Client: My target is the bacterial SsrA-binding protein: MRIINKKARFDYKLFDRFEAGIVLVGEDVKVLKALRNLSGSHAKILSGEVFLISPMFTKAKKLLLHKSEIVSVATKMKQKGLTLVPLSVYTKGRIFKVGLAFGKAKRKFEKREAIKKRDLEKETRLR

My starting design is a 65-residue minibinder: QTYAESIYDAYQEAKAKAKDEESLKKLEEAYNRLVANGYDDGLFSEFIDAMEEAMPEEEFIELMQ

In silico complex, binder last:
């Protein structure tokens, strides 16, 4: 089973991918299979732990990471102004894993493209 | 790489791997509507669905990761 975030690769420049464990109950698994999309999910550090927060779950889900990993993640997010982006939830043996990456929001358009669009509209005889 | 550029690149790859002309036409329509309406969130979802329908499943998953 593999559920992907269908929006993340477009919204963010992604790098430094890693994985964490997650505990899901039967109700959570049913919702994941039905929706098959992690869009709108994000990950946060709260009280020294990393949590997956998603509209599909009623509660934030603690991610299973070693303490040294949590410290490293927190440091990188703070120093570089990066966000933590959940990319996938999948099975590995009998356990669930979450794929994560660091992300930096993309610009929507190049400034040059906006100027070209206005110039083309100016040159045409459209009203 | 901007958001708009990444959408275009994904669109081009999906077109190249489209299974049939009907799904290709729907994909092109979804992309054109998305761009014409400033990348509206609802139209983004329709565009992603059109790519998923047009492409073989494994190729769609690979593209989206």
């Amino acid at each position: 089973m593999r559920i992907i975030n269908k929006k993340a690769r477009f919204d963010y420049k992604l790098f430094d991918r890693f994985e964490a464990g997650i505990v899901l109950v039967g109700e959570d698994v049913k919702v994941l299979k039905a929706l098959r999309n992690l869009s709108g999910s994000h990950a946060k550090i709260l009280s020294g732990e990393v949590f997956l927060i998603s509209p599909m779950f009623t509660k934030a889900k603690k991610l299973l990471l070693h303490k040294s990993e949590i410290v490293s993640v927190a440091t990188k997010m703070k120093q570089k102004g990066l966000t933590l982006v959940p990319l996938s939830v999948y099975t590995k043996g009998r356990i669930f894993k979450v794929g994560l990456a660091f992300g930096k929001a993309k610009r929507k358009f190049e400034k040059r493209e906006a100027i070209k669009k206005r110039d083309l509209e100016k040159e045409t005889r459209l009203r | 790489q901007t958001y708009a550029e990444s959408i275009y690149d994904a669109y081009q790859e999906a077109k190249a791997k489209a299974k049939d002309e009907e799904s290709l036409k729907k994909l092109e329509e979804a992309y054109n509507r998305l761009v014409a309406n400033g990348y509206d969130d609802g139209l983004f979802s329709e565009f992603i669905d059109a790519m998923e329908e047009a492409m073989p499943e494994e190729e769609f998953i690979e593209l989206m990761q």

How does it sit?

Consultant: All structures and binding effects here are predictions from modelled interfaces, not measurements. The binder's Y3, I7, A10, F44, I48 and M64 gather around target F10. Its N-terminal end lies along target K106 to E110, its E52 forms a salt bridge with target K6, and its C-terminal end meets target R2, I4 and R9.

Client: What do the binder mutations E5N and A10M do?

Consultant: Both are in helix 1, where E5 sits near the like-charged target E110 and A10 rests on target F10. The modelled interface deteriorates sharply, with no reliable pose. Methionine may crowd F10, though the two effects cannot be separated.

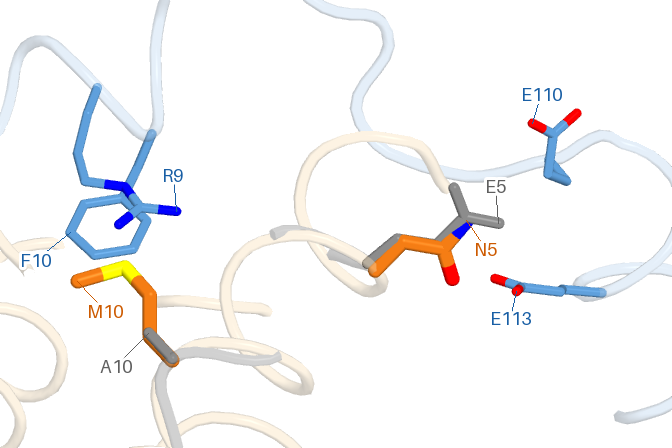
A10M and E5N overlaid on the baseline pose near target F10 and E110, with old side chains gray, new ones orange and target residues blue. Here and below, any dashes link polar atoms that lie close in one sampled model; the text counts only contacts that most of the models share.

Client: And S6F with E57Q?

Consultant: S6 hydrogen-bonds to target K106; E57, in helix 4, has no regular partner. The modelled interface deteriorates greatly, leaving the placement uncertain. Phenylalanine lacks serine's hydroxyl and may be too bulky here.

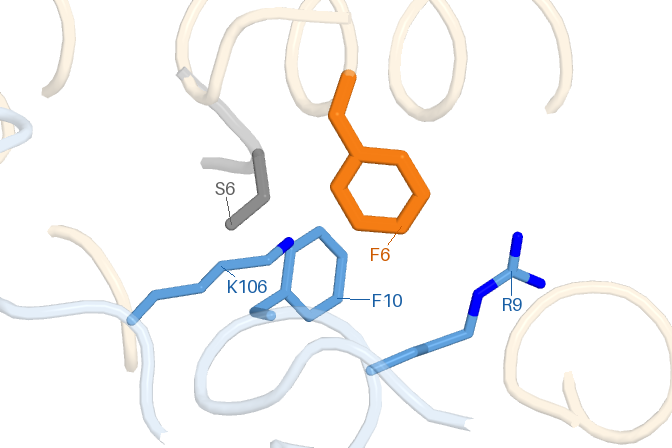
S6F beside target R9, F10 and K106.

Client: What about D41W and M51Y?

Consultant: In helix 3, D41 makes no lasting target contact and M51 grazes target F10. The modelled interface deteriorates badly, and no dependable pose emerges. Those sparse contacts don't explain it.

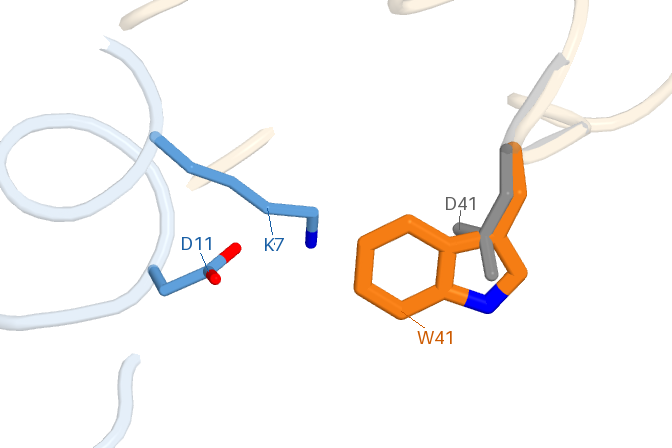
D41W overlaid on the baseline pose near target K7 and D11.

Client: How do F44L and M64E fare?

Consultant: F44 lies against target K7 and F10, and M64 against target I4, K6 and F10. There is a large deterioration in the modelled interface, with no clear docking. Shrinking one hydrophobic side chain and charging another probably spoils the packing around F10.

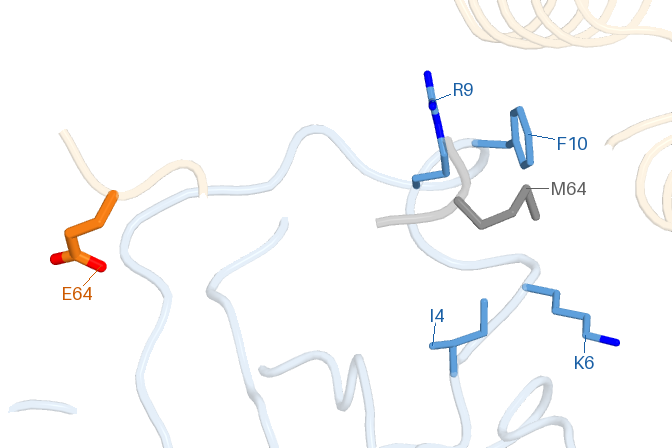
M64E overlaid on the baseline pose near target I4, K6 and F10.

Client: What happens with A4E and E52D?

Consultant: A4 touches target F109 and shares a backbone hydrogen bond with target K108, while E52 pairs with target K6. The modelled interface improves, making this the baseline, the design that further mutations build on. E4 packs against K108 and F109 and hydrogen-bonds to the F109 backbone; an acid plausibly suits this lysine- and arginine-rich stretch. D52 only brushes K6. Binder T2 and E5 lose contact with target E110, perhaps easing repulsion at E5, and binder Y39 leaves F109. Neither mutation can be credited alone.

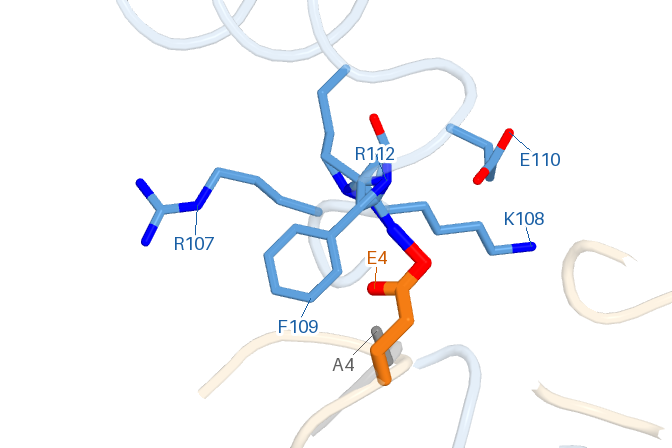
A4E beside target K108, F109 and R112.

Client: And I7H with L63I?

Consultant: I7 leans on target F10, and the L63 backbone hydrogen-bonds to target R9. The modelled interface deteriorates severely, without a trustworthy pose. Histidine may be too polar for F10, and beta-branched isoleucine may distort the end of helix 4.

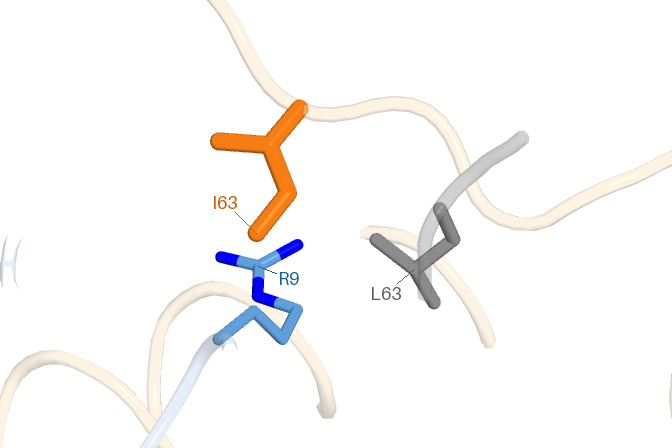
L63I overlaid on the baseline pose near target R9.

Client: What of A10E and Q65H?

Consultant: A10 contacts target F10, and in this baseline the Q65 backbone hydrogen-bonds to target R17. The modelled interface deteriorates steeply, and the pose is unresolved. A carboxylate pressed against the aromatic ring is a likely cost.

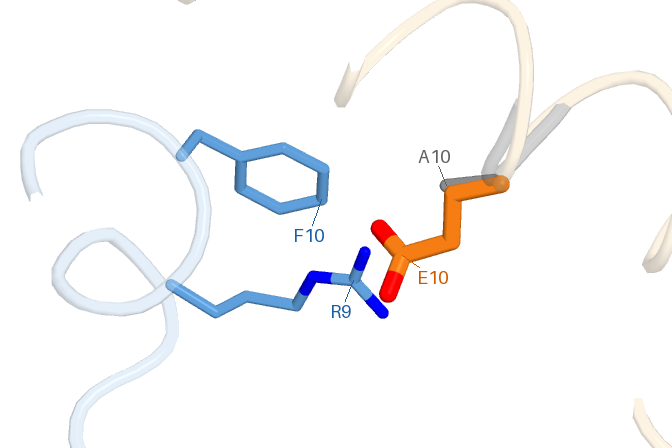
A10E overlaid on the baseline pose near target R9 and F10.

Client: How about A10D with L63Y?

Consultant: These replace the alanine on target F10 and the leucine whose backbone meets target R9. Again the modelled interface deteriorates greatly, with no reliable placement. Methionine, glutamate and aspartate at position 10 together suggest a preference for something small and nonpolar, although each comes with another mutation.

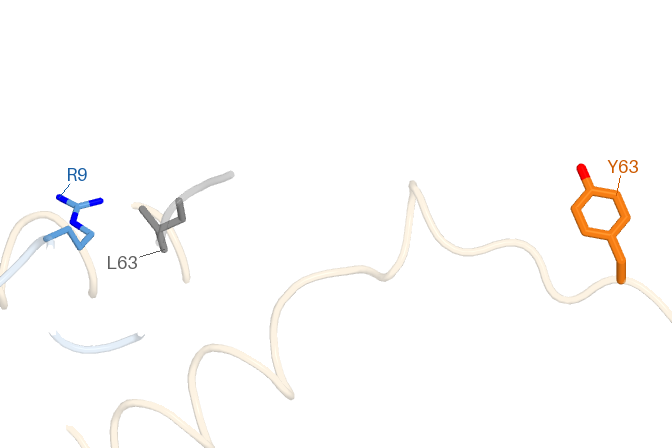
L63Y overlaid on the baseline pose near target R9.

Client: What does the trial of Q1R and E4D show?

Consultant: Q1 skims target K106; E4 contacts target K108 and F109 and bonds to the latter's backbone. The modelled interface deteriorates. R1 still only skims K106, while D4 stays on F109 but trades that hydrogen bond for a backbone one with K108. Aspartate may be too short to stand in for glutamate.

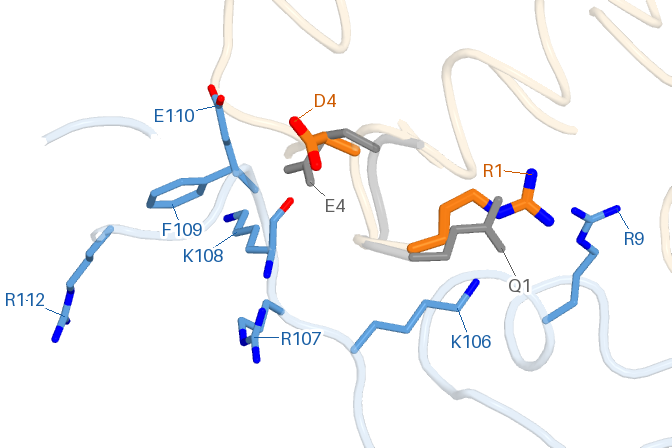
E4D and Q1R beside target K106, K108 and F109.

Client: And L63R with Q65N?

Consultant: L63 and Q65 make backbone hydrogen bonds to target R9 and R17, respectively. The modelled interface deteriorates sharply, leaving no credible pose. An added arginine could be repelled by this positive patch.

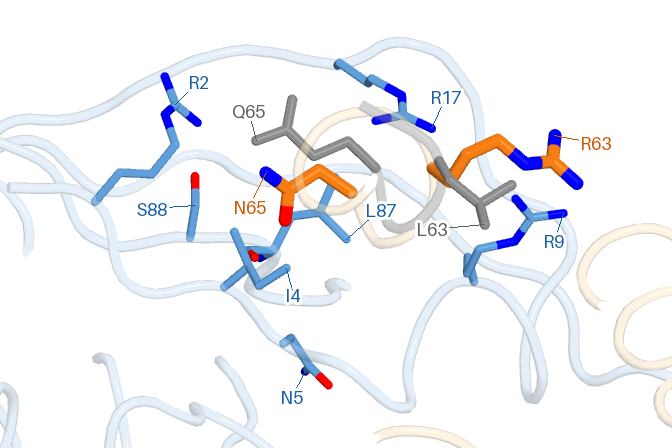
L63R and Q65N overlaid on the baseline pose near target R2, R9 and R17.

Client: What about P56D and L63M?

Consultant: P56 sits in a loop without a consistent target partner, and L63 has its backbone bond to target R9. This time the modelled interface improves, and both mutations join the baseline. M63 keeps that bond, and binder D52 gains a salt bridge with target K6. Flexible methionine may fit more easily, or extra negative charge may suit this basic target; the contacts don't say which.

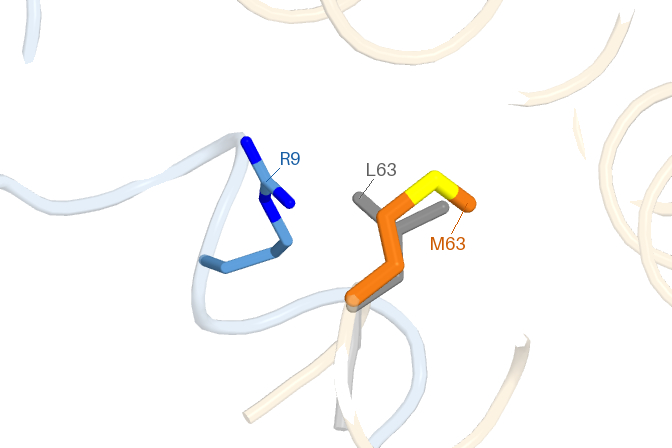
L63M beside target R9.

Client: How do Y39E and I61R do?

Consultant: Y39, in a loop, now lacks a stable target contact, and I61 lightly touches target R2. The modelled interface deteriorates heavily. The binder shifts, and neither new residue holds a contact. Repulsion between binder R61 and target R2 is one possible cause.

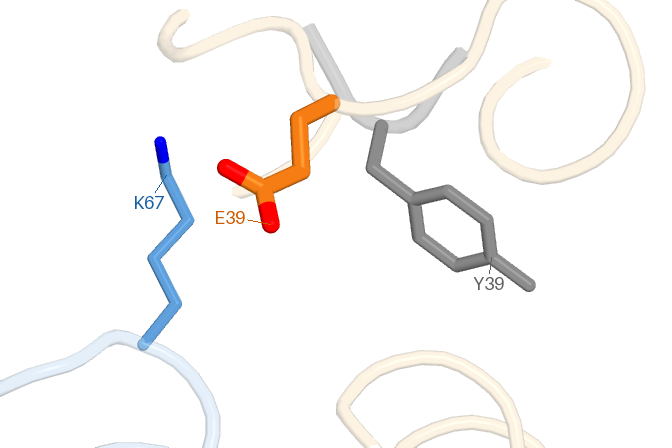
Y39E near target K67, with the old binder overlaid on the variant's pose.

Client: And Y39L with I48Q?

Consultant: Y39 has no regular partner, but I48, in helix 3, presses against target K6 and F10. A large deterioration of the modelled interface follows, with the docking uncertain. Polar glutamine probably serves that hydrophobic cluster poorly, though losing the tyrosine may also matter.

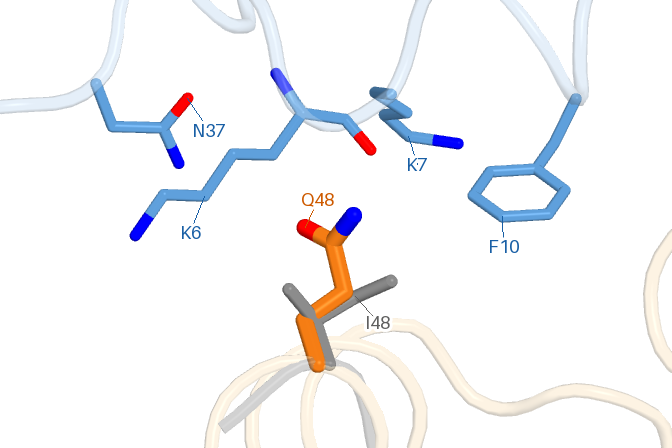
I48Q overlaid on the baseline pose near target K6, K7 and F10.

Client: What comes of E4D and S6T?

Consultant: E4 rests on target K108 and bonds to the target F109 backbone; S6 bonds to target K106. The modelled interface deteriorates greatly, and the binder moves. D4 merely packs against F109, while T6 keeps the K106 bond and adds contacts with target R9 and F10. Threonine's extra methyl may nudge helix 1 aside, compounding aspartate's shorter reach.

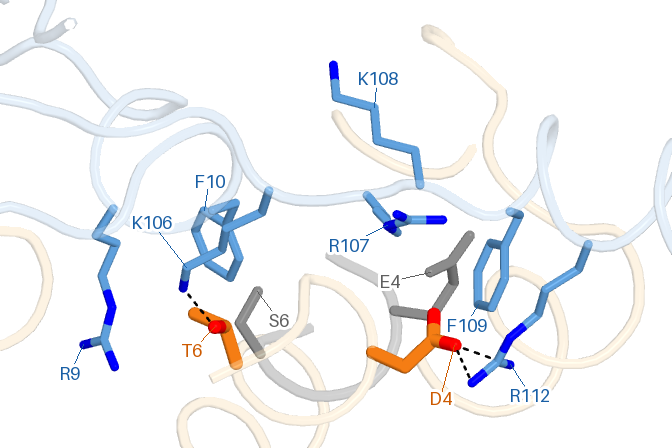
E4D and S6T beside target R9, F10, K106 and F109.

Client: How about Y3V and M63Y?

Consultant: Y3 spans target F10 and K108 and shares a backbone bond with target R107; the M63 backbone bonds to target R9. The modelled interface deteriorates severely, with no dependable pose. Valine probably cannot bridge the two patches, and tyrosine at 63 is again a suspect.

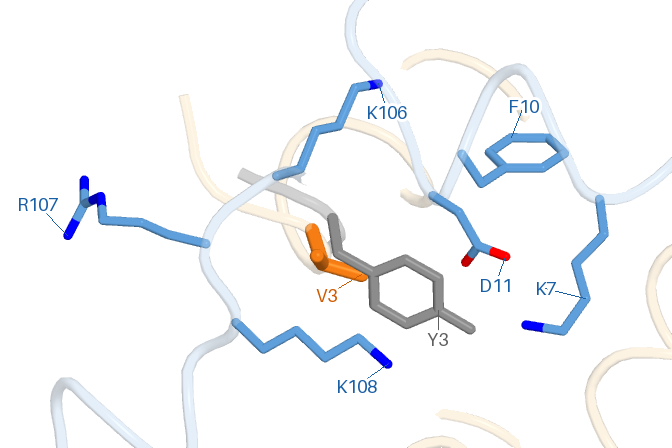
Y3V overlaid on the baseline pose near target F10, R107 and K108.

Client: And E4M with M64A?

Consultant: E4 engages target K108 and F109, and M64 covers target I4, K6 and F10. The modelled interface deteriorates badly as the binder repositions. M4 meets target E110 and I115, while A64 only grazes target I4 and R9. Binder Y8, F60 and I61 pick up target K122, K6 and I4, respectively, but these apparently cannot replace the long side chain on F10 and the bond to F109.

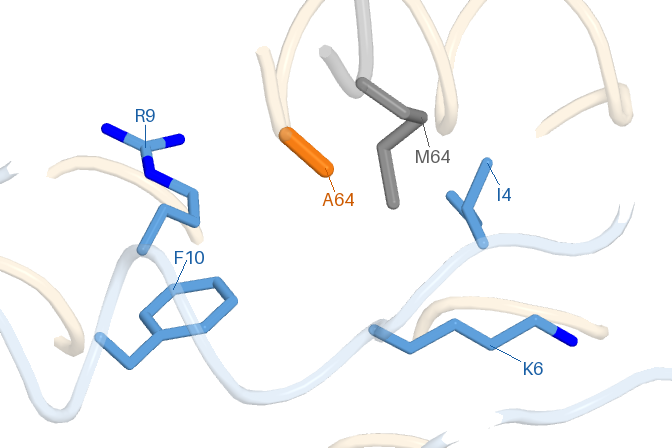
M64A beside target I4, K6, R9 and F10.

Client: What do D52E and Q65V give?

Consultant: D52 forms a salt bridge with target K6, and Q65 now just brushes target R2 and R17. The modelled interface improves, so both are kept. E52 retains the bridge. V65 packs against target I4 and L87, with a backbone hydrogen bond to R17, and binder F60 and I61 settle onto target I4 and R2, respectively. Valine plausibly suits the hydrophobic strand surface, though its effect isn't isolated.

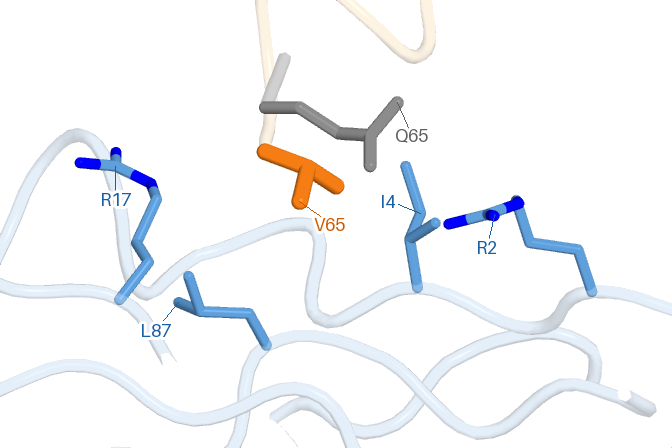
Q65V beside target R2, I4, R17 and L87.

Client: Which design is best overall?

Consultant: That one, whose modelled interface is confidently placed and greatly improved over the start. It carries A4E, P56D, L63M and Q65V, with position 52 back to glutamate: QTYEESIYDAYQEAKAKAKDEESLKKLEEAYNRLVANGYDDGLFSEFIDAMEEAMDEEEFIEMMV

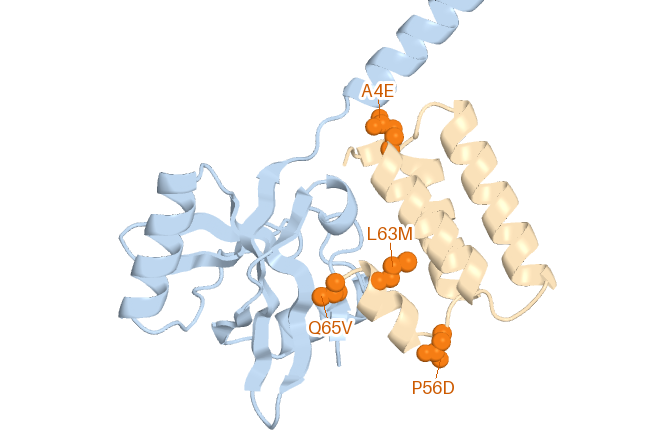
The final complex, with the target pale blue, the binder pale orange and side chains that differ from the start as orange spheres.

Client: So what does this target want from a binder?

Consultant: The predictions favor a hydrophobic cradle around target F10: aromatics at binder positions 3 and 44, isoleucines at 7 and 48, a small alanine at 10 and a long methionine at 64. Around it, they favor serine at 6 for target K106, an acid at 52 for target K6, methionine at 63 with its backbone on target R9, and valine at 65 for target I4 and L87. Glutamate appears preferable to aspartate or methionine at 4, although it is not among the final design's steady contacts.

They argue against putting polar or charged residues in the cradle, shrinking its large side chains, enlarging positions 6 and 10, or placing arginine near target R2 and R9. Because the mutations come in pairs, each single-position preference remains an inference.